# Side-chain substitutions in a nanobody directed at a YokE-like PH domain

The target was a YokE-like PH domain-containing protein from Flavobacteriaceae.

Target sequence: MEHIFEAFQNSFQPDEKAIFIANVKDEKNEEGDLMLTNKRMVFYPAKPKEIYDVLFINIDLIDTVTRTEKGLIVSSGDKKGTYEIEHLKEDFIQKLKGLNANIQLS

Starting nanobody, numbered sequentially: QVQLQESGGGLVQAGGSLRLSCAASGYTDNIFFTGWYRQAPGKEREFVAAININDYKLYADSVKGRFTISRDNAKNTVYLQMNSLKPEDTAVYYCAALSFETDSRIYWGQGTQVTVSS

In silico complex, binder last:
């Protein structure tokens, strides 16, 4: 929780707030924080090595969330994030659907 | 839309110093990281250094202790101070900016040549 907040606390818009934060693993088995705000989804690696390691997706641009055995895939056009989320998968999905009801679930 | 303009490249002897500048214009309020990549002939573009909006700094292992990244917010400009230059630092240096305007997007400059002679 503190890692992603420290990275982003000065970049929140005035009405932006964090709704979901979890430590997860991405498709490369790298640990990081997955955050959902009322504006965007962010993945921030625990040990970023370069600029490309950070992912931002505007909530309004997310089109699908696909359940997987260990977690989920969040897709926005050609962009996607694949995350292992243990028991928090359904909480994430419910909060995301509350922000964007048009998202397709699979 | 973000435009990035690099300057400060050139020819320098090994052991010397150069300072690169990357001036950003356009929609700069949503830039989260600004940094530098470099590409030598026949090699892949590689990460050098970056600074985020909170002054958190990243360096490639090959440049730690020799290069320093900094920012001047009044000028929307990021600097790369390159000290103790080596021939293997020879490359085209590209400024890159990660913006979160609508979603994550990386903008690139045109590049500036750095040549380190032995």
């Amino acid at each position: 929780m503190e890692h992603i907040f420290e990275a982003f606390q000065n970049s929140f818009q005035p009405d932006e707030k964090a709704i979901f934060i979890a430590n997860v693993k991405d498709e490369k088995n790298e640990e990081g924080d997955l955050m959902l705000t009322n504006k965007r989804m962010v993945f921030y690696p625990a040990k970023p090595k370069e600029i490309y390691d950070v992912l931002f997706i505007n909530i309004d641009l997310i089109d699908t969330v696909t359940r997987t055995e260990k977690g989920l895939i969040v897709s926005s056009g050609d962009k996607k994030g694949t995350y292992e989320i243990e028991h928090l998968k359904e909480d994430f999905i419910q909060k995301l659907k509350g922000l964007n009801a048009n998202i397709q679930l699979s | 839309q973000v435009q990035l303009q690099e300057s400060g490249g050139g020819l320098v002897q090994a052991g010397g110093s150069l300072r690169l500048s990357c001036a950003a214009s356009g929609y700069t309020d949503n830039i989260f990281f600004t940094g530098w990549y470099r590409q030598a002939p026949g090699k892949e573009r590689e990460f050098v250094a970056a600074i985020n909006i909170n002054d958190y700094k990243l360096y490639a292992d090959s440049v730690k202790g020799r290069f320093t990244i900094s920012r001047d917010n009044a000028k929307n400009t990021v600097y790369l101070q390159m000290n103790s230059l080596k021939p293997e630092d020879t490359a085209v240096y590209y400024c890159a900016a990660l913006s979160f305007e609508t979603d994550s997007r990386i903008y690139w400059g045109q590049g500036t040549q750095v040549t380190v002679s032995s």

All structures and effects described here were predicted by computation and assessed at the binding interface, with nothing measured experimentally.

## 1. L58T, L98M and F100Y

In the starting binder, the initial reference, CDR2 residue Leu58 lay against target Pro48 and Glu50. In CDR3, Leu98 contacted target Ile51, Val54 and Phe56, and Phe100 met target Arg40 and Phe56. Substituting all three was predicted to impair binding severely. No reliable complex emerged, so the responsible change could not be identified.

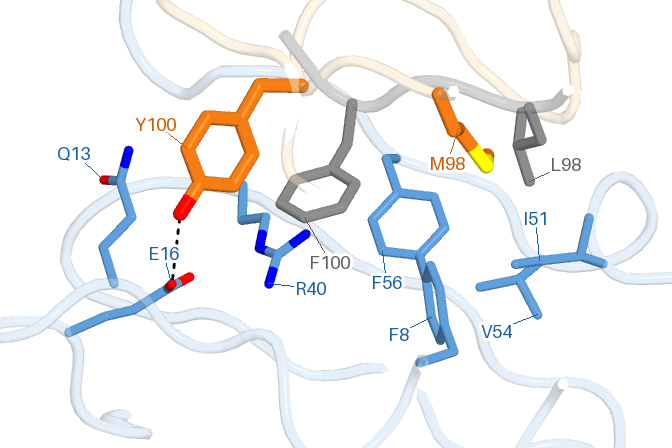
F100Y and L98M near target Arg40, Ile51, Val54 and Phe56, with old side chains gray, new ones orange and target residues blue. Dashes in these pictures mark polar contacts in a single prediction; the text follows the consensus of the predictions, so the two can differ.

## 2. I106V

Binder Ile106, in CDR3, rested on target Ile51 and Tyr52. The valine design scored above the reference and replaced it. Val106 kept only the Tyr52 contact, but binder Tyr37 now reached target Ile51, and binder Trp108 hydrogen-bonded to target Tyr52. Removing one methyl group may have let these framework aromatics settle closer.

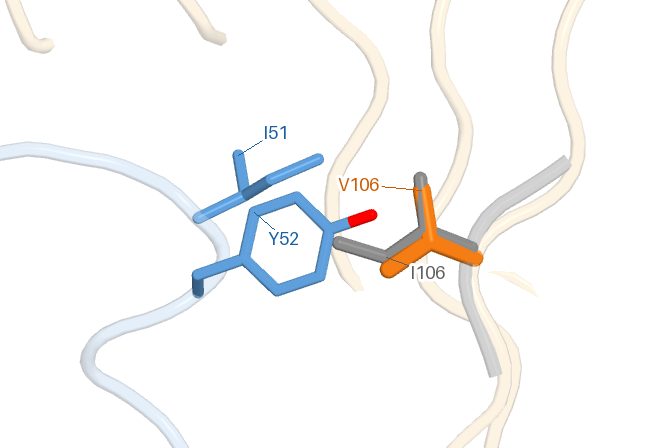
I106V beside target Ile51 and Tyr52.

## 3. F33S, L58Y and R105L

Binder Phe33, in CDR1, covered target Ile51 and Val54, Leu58 touched target Pro48 and Glu50, and Arg105 grazed target Lys79. Together the substitutions were computed to be unfavorable. Tyr58 added target Lys49 to its contacts, but Ser33 only brushed Ile51 and Leu105 had no stable partner. Lost hydrophobic cover at position 33 was a plausible, though unisolated, cause.

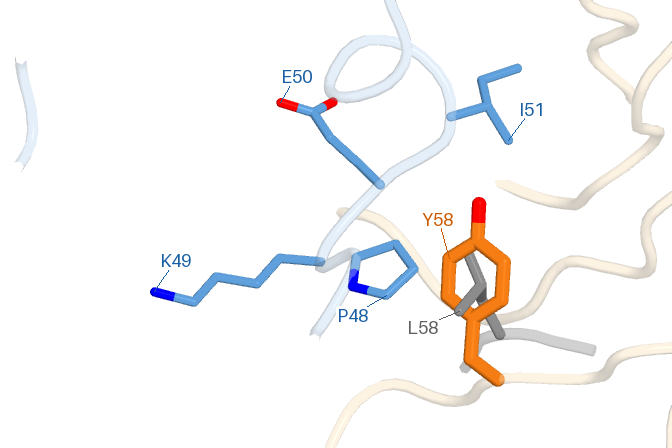
L58Y beside target Pro48, Lys49 and Glu50.

## 4. D103E and S104N

In CDR3, Asp103 formed a salt bridge with target Lys79, touched Leu61 and hydrogen-bonded to the Asn58 backbone. Binder Ser104 paired backbones with target Phe56. Lengthening both side chains was expected to hurt. Glu103 lost the aspartate's interactions despite retaining its charge, while Asn104 bonded to the backbone of target Val54 and Phe56 without preserving the pairing. The larger residues probably fitted this strand less closely.

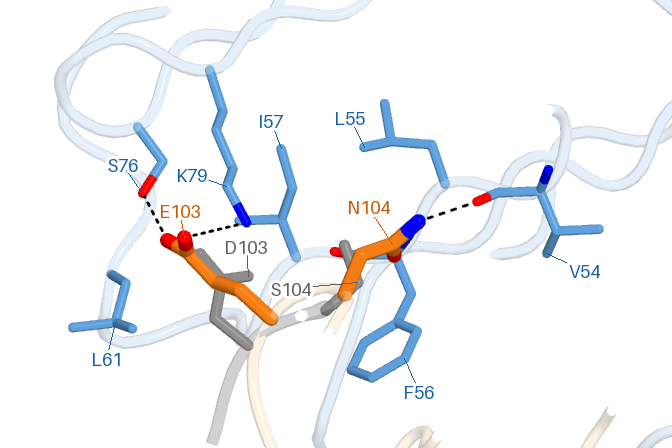
S104N and D103E along target Val54, Phe56 and Lys79.

## 5. F32W and V106D

Binder Phe32, in CDR1, sat among target Ala7, Phe8, Tyr44 and Phe56, and Val106 leaned on target Tyr52. This design scored far below the reference and could not be placed with confidence. Either a bulkier ring in the aromatic cluster or a charge against Tyr52 might have disrupted the fit.

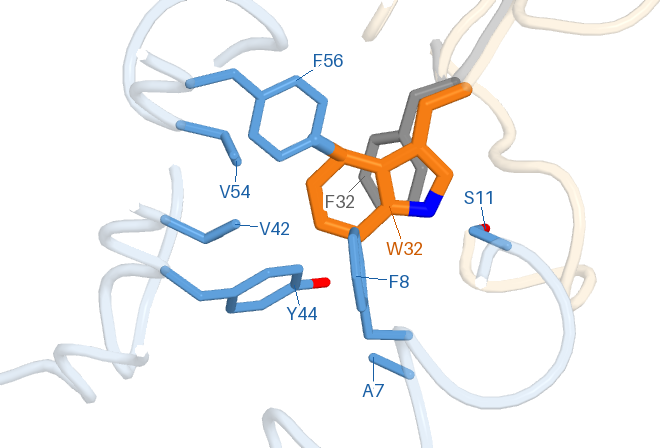
F32W among target Ala7, Phe8, Tyr44 and Phe56.

## 6. I53K and D103L

Binder Ile53, in CDR2, lightly touched target Ala7 and Ser11, while Asp103 engaged target Asn58, Leu61 and Lys79. The pair of substitutions was predicted to impair binding. Lys53 made only marginal contact. Leu103 lay against target Ile57, Leu61 and Lys79 but could form neither the salt bridge nor the side-chain hydrogen bond, suggesting that nonpolar contact alone was insufficient there.

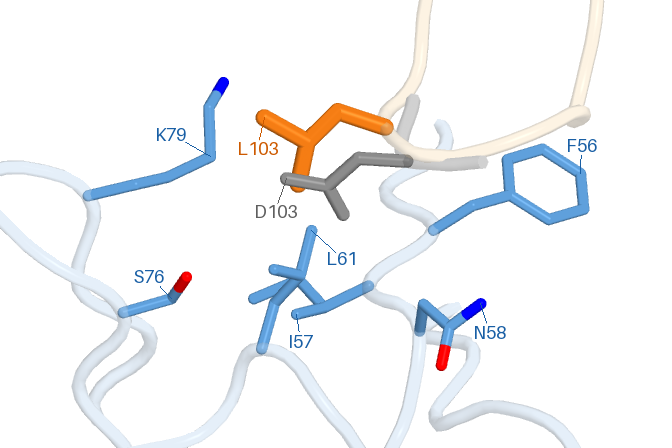
D103L near target Ile57, Asn58, Leu61 and Lys79.

## 7. L58N

Binder Leu58, which lay on the target loop at Pro48 and Glu50, was substituted alone. Asparagine was computed to be unfavorable. It hydrogen-bonded to the target Lys49 backbone, but the binder shifted, and its Phe32 lost target Ala7 and Phe8. Leucine's nonpolar contact apparently helped position the whole nanobody.

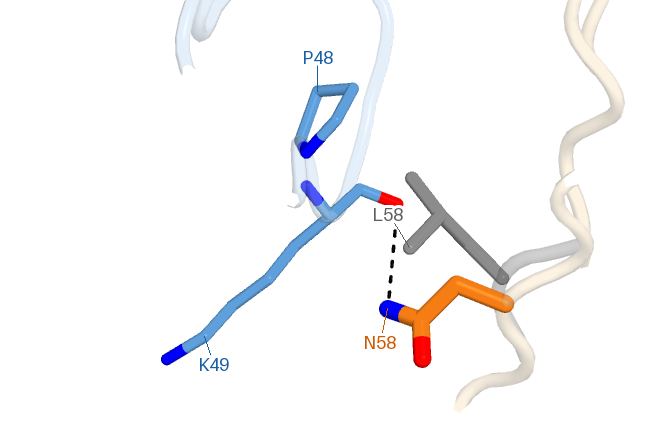
L58N near target Pro48 and Lys49, with the old binder superimposed on the new pose.

## 8. L98M

In the reference, binder Leu98 contacted target Val54 and Phe56. The methionine design scored lower. Met98 kept Phe56 and exchanged Val54 for Ile51, while binder Ser104 lost its backbone hydrogen bond to target Lys79. Branched leucine probably supported CDR3 on this hydrophobic patch better than flexible methionine.

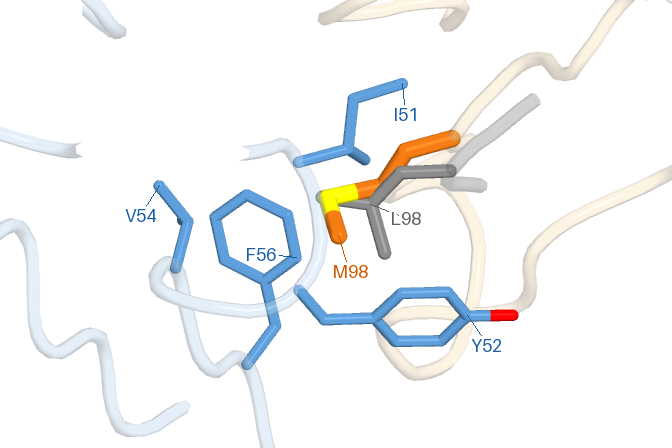
L98M among target Ile51, Val54 and Phe56.

## 9. Y56A

Binder Tyr56, in CDR2, lay against target Glu2. Truncating it was expected neither to help nor to hurt appreciably, and the reference was retained. Ala56 scarcely reached Glu2, so the ring's contact near the target's N-terminus seemed to contribute little.

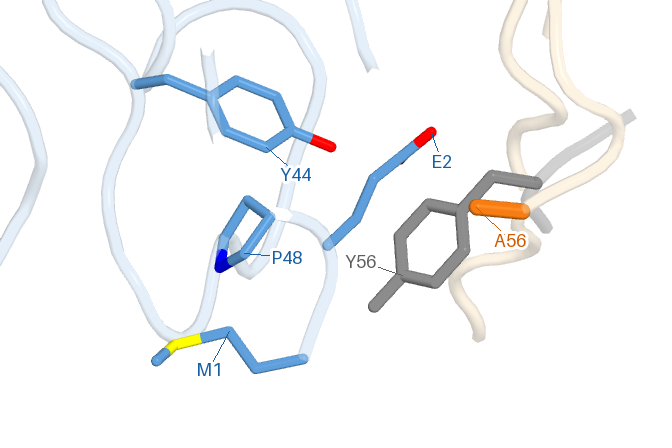
Y56A near target Glu2, Tyr44 and Pro48.

## 10. Y56R and D103N

Binder Tyr56 touched target Glu2, and Asp103 held its salt bridge to target Lys79 alongside contacts with Asn58 and Leu61. The combination was predicted to improve binding and became the reference. Arg56 stayed against Glu2. Asn103 gave up the salt bridge but kept the Asn58 backbone bond, touched target Ile57 and hydrogen-bonded to target Ser76. Compact hydrogen-bonding geometry may have mattered more than charge at position 103, although arginine's share of the gain was unresolved.

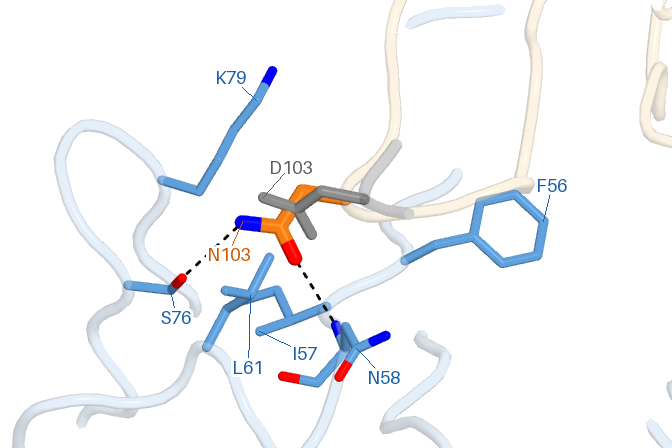
D103N near target Ile57, Asn58, Ser76 and Lys79.

## 11. S99D and F100G

In CDR3, Ser99 had no persistent partner, whereas Phe100 contacted target Ser11, Arg40 and Phe56. The resulting design scored below the reference. Asp99 just reached Phe56, Gly100 made only a backbone hydrogen bond to Arg40, and binder Ser104 loosened its hold on target Phe56 and Lys79. Removing the ring with little to replace it, or introducing the charge, could have explained the decline.

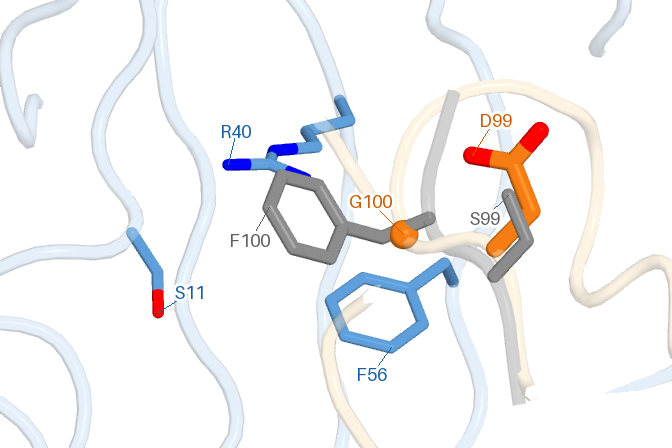
F100G and S99D near target Ser11, Arg40 and Phe56.

## 12. F33H and S99T

Binder Phe33 rested on target Ile51 and Val54, and Ser99 made no steady contact. These substitutions were computed to be strongly unfavorable, leaving no dependable binding geometry. Polar histidine may have suited the aliphatic patch poorly, though threonine could also have disturbed CDR3.

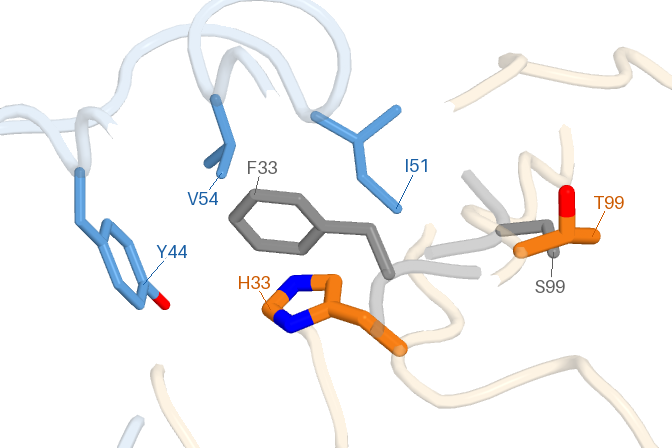
F33H and S99T near target Tyr44, Ile51 and Val54.

## 13. F32N and I53V

Binder Phe32 contacted target Ala7, Phe8, Tyr44 and Phe56, while Ile53 touched target Ser11. Changing both was expected to hurt greatly, and the orientation of the binder became uncertain. Placing a small amide in the aromatic cluster seemed a likelier cause than trimming isoleucine, but the two were not separated.

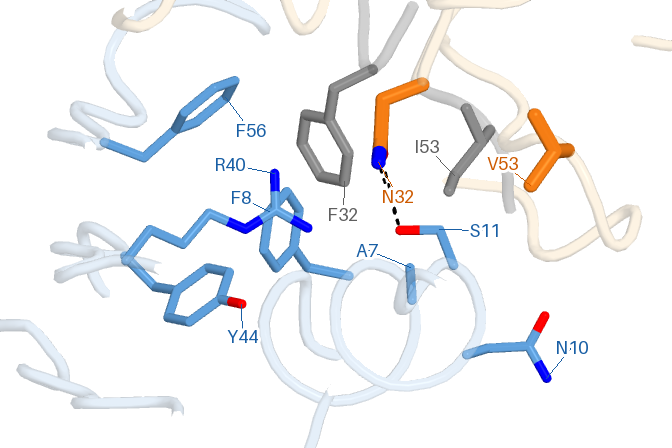
F32N and I53V near target Phe8, Ser11, Tyr44 and Phe56.

## 14. F33H and A50L

Binder Phe33 covered target Ile51 and Val54, and Ala50, in CDR2, grazed the same isoleucine. The design fell far below the reference, with no credible complex. A second large loss involving F33H strengthened the suspicion against histidine, although Leu50 might also have crowded the site.

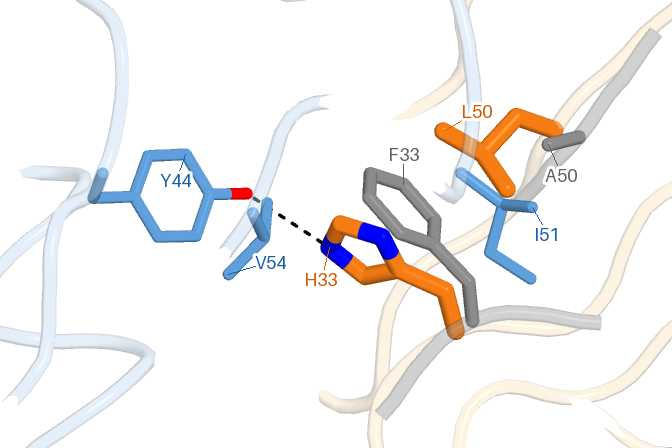
F33H and A50L around target Ile51 and Val54.

## 15. D29F, N54G and S104G

Binder Asp29, in CDR1, had no regular partner. Asn54, in CDR2, hydrogen-bonded to target Glu2, Asn10 and the backbone of Glu6 and Ala7, while Ser104 paired with target Phe56. The three substitutions were predicted to impair binding. Neither Phe29 nor Gly54 engaged the target, and Gly104 lost the backbone pairing. Fewer hydrogen bonds may have accounted for this, without implicating any one substitution.

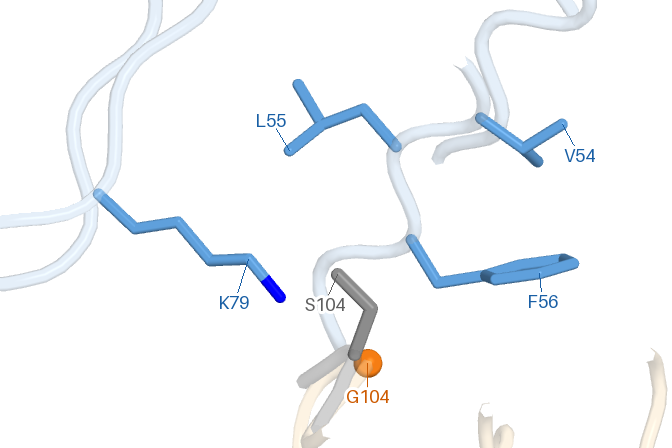
S104G beside target Phe56 and Lys79.

## 16. F100G, E101Y and S104G

Binder Phe100 contacted target Ser11, Arg40 and Phe56, Glu101 lacked a steady partner, and Ser104 paired with target Phe56. This remodelling of CDR3 was computed to be favorable and gave the new reference.

Tyr101 lay against target Gln13, Glu16 and Arg40, hydrogen-bonding to the latter two and to the backbone of Ser11 and Gln13. Its own backbone bonded to target Asn58. Gly100 bonded to Arg40, and Gly104 preserved the Phe56 pairing. Both glycines had appeared in lower-scoring designs, so tyrosine was the likeliest source of the gain, perhaps helped into place by a more flexible loop.

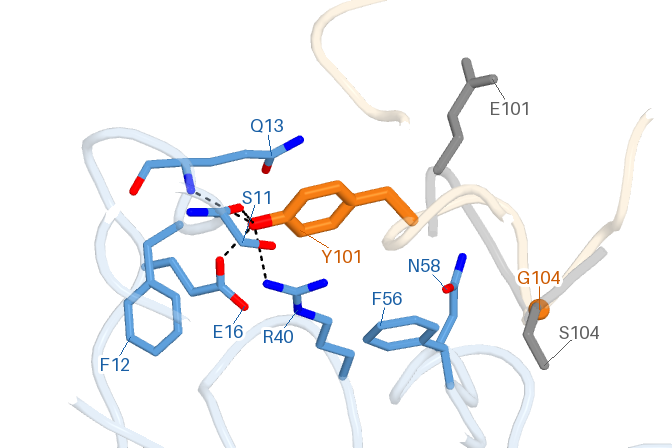
E101Y and S104G with target Ser11, Gln13, Glu16, Arg40 and Phe56.

## 17. I53L and N54G

Binder Ile53 brushed target Asn10, and Asn54 hydrogen-bonded to Asn10 and the Ala7 backbone. The design scored level with the reference and was not adopted. Gly54 lost those bonds, while Leu53 met target Ser11, and binder Asn52 and Arg56 gained hydrogen bonds to target Tyr44 and Ala46, respectively. Binder Asn54 thus appeared replaceable when its neighbors compensated.

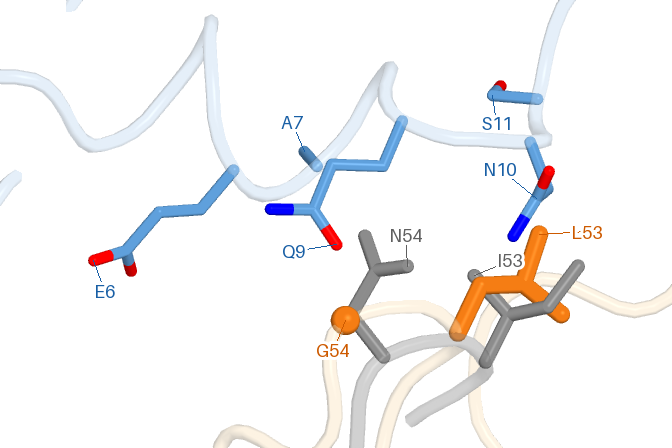
N54G and I53L beside target Ala7, Asn10 and Ser11.

## 18. D55G

Binder Asp55, in CDR2, made no lasting contact with the target. Glycine left predicted binding essentially unchanged, and the reference stood. Gly55 likewise had no partner, and the contact changes elsewhere apparently had little net effect.

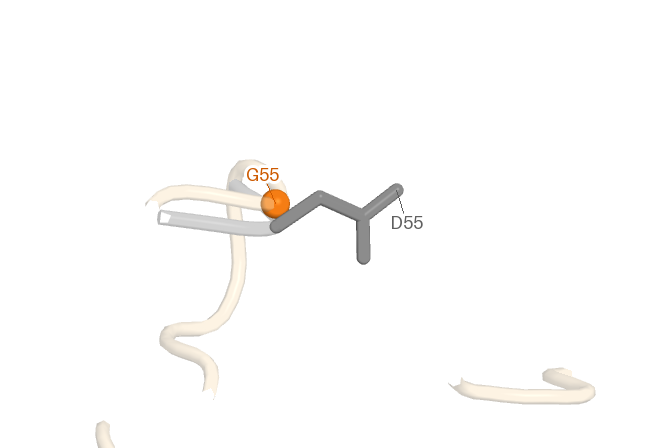
D55G, with no target residue close enough to be drawn.

## What the predictions favored

Design 16 was the best overall and scored far above the starting nanobody. It carried I106V, Y56R, D103N, F100G, E101Y and S104G.

Final sequence: QVQLQESGGGLVQAGGSLRLSCAASGYTDNIFFTGWYRQAPGKEREFVAAININDRKLYADSVKGRFTISRDNAKNTVYLQMNSLKPEDTAVYYCAALSGYTNGRVYWGQGTQVTVSS

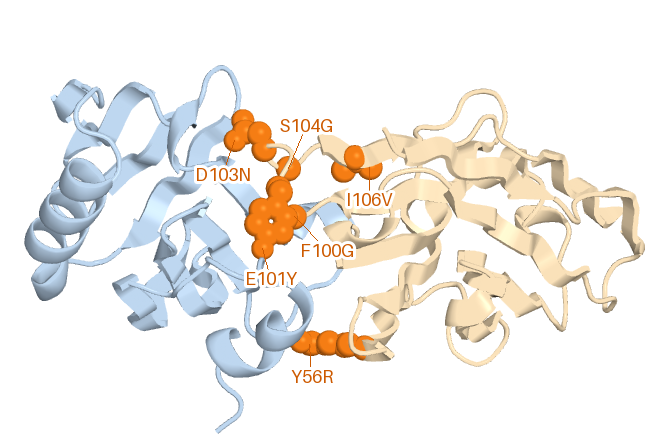
The final complex, with the target pale blue, the binder pale orange and the side chains differing from the start as orange spheres.

The predictions favored a conserved hydrophobic center. Binder Phe32 occupied the target's Phe8, Tyr44 and Phe56 cluster, Phe33 and Leu98 covered target Ile51, and Leu58 rested on target Pro48. Small, nonpolar Val106 suited target Tyr52, with framework Tyr37 and Trp108 alongside, while Tyr37 and Phe47 held target Glu50.

Around this center, they favored well-placed hydrogen bonds from CDR3: a tyrosine at 101 between target Gln13, Glu16 and Arg40, accompanied by glycine at 100; a short polar residue at 103 facing target Asn58 and Ser76; and backbone pairing between position 104 and target Phe56. Binder positions 54 to 56 were more permissive.

The clearest changes to avoid were asparagine at 58 and methionine at 98, each unfavorable alone. Replacing Phe32 or Phe33, placing a charge at 106, and lengthening residues 103 and 104 were also disfavored, although that evidence came only from combined substitutions.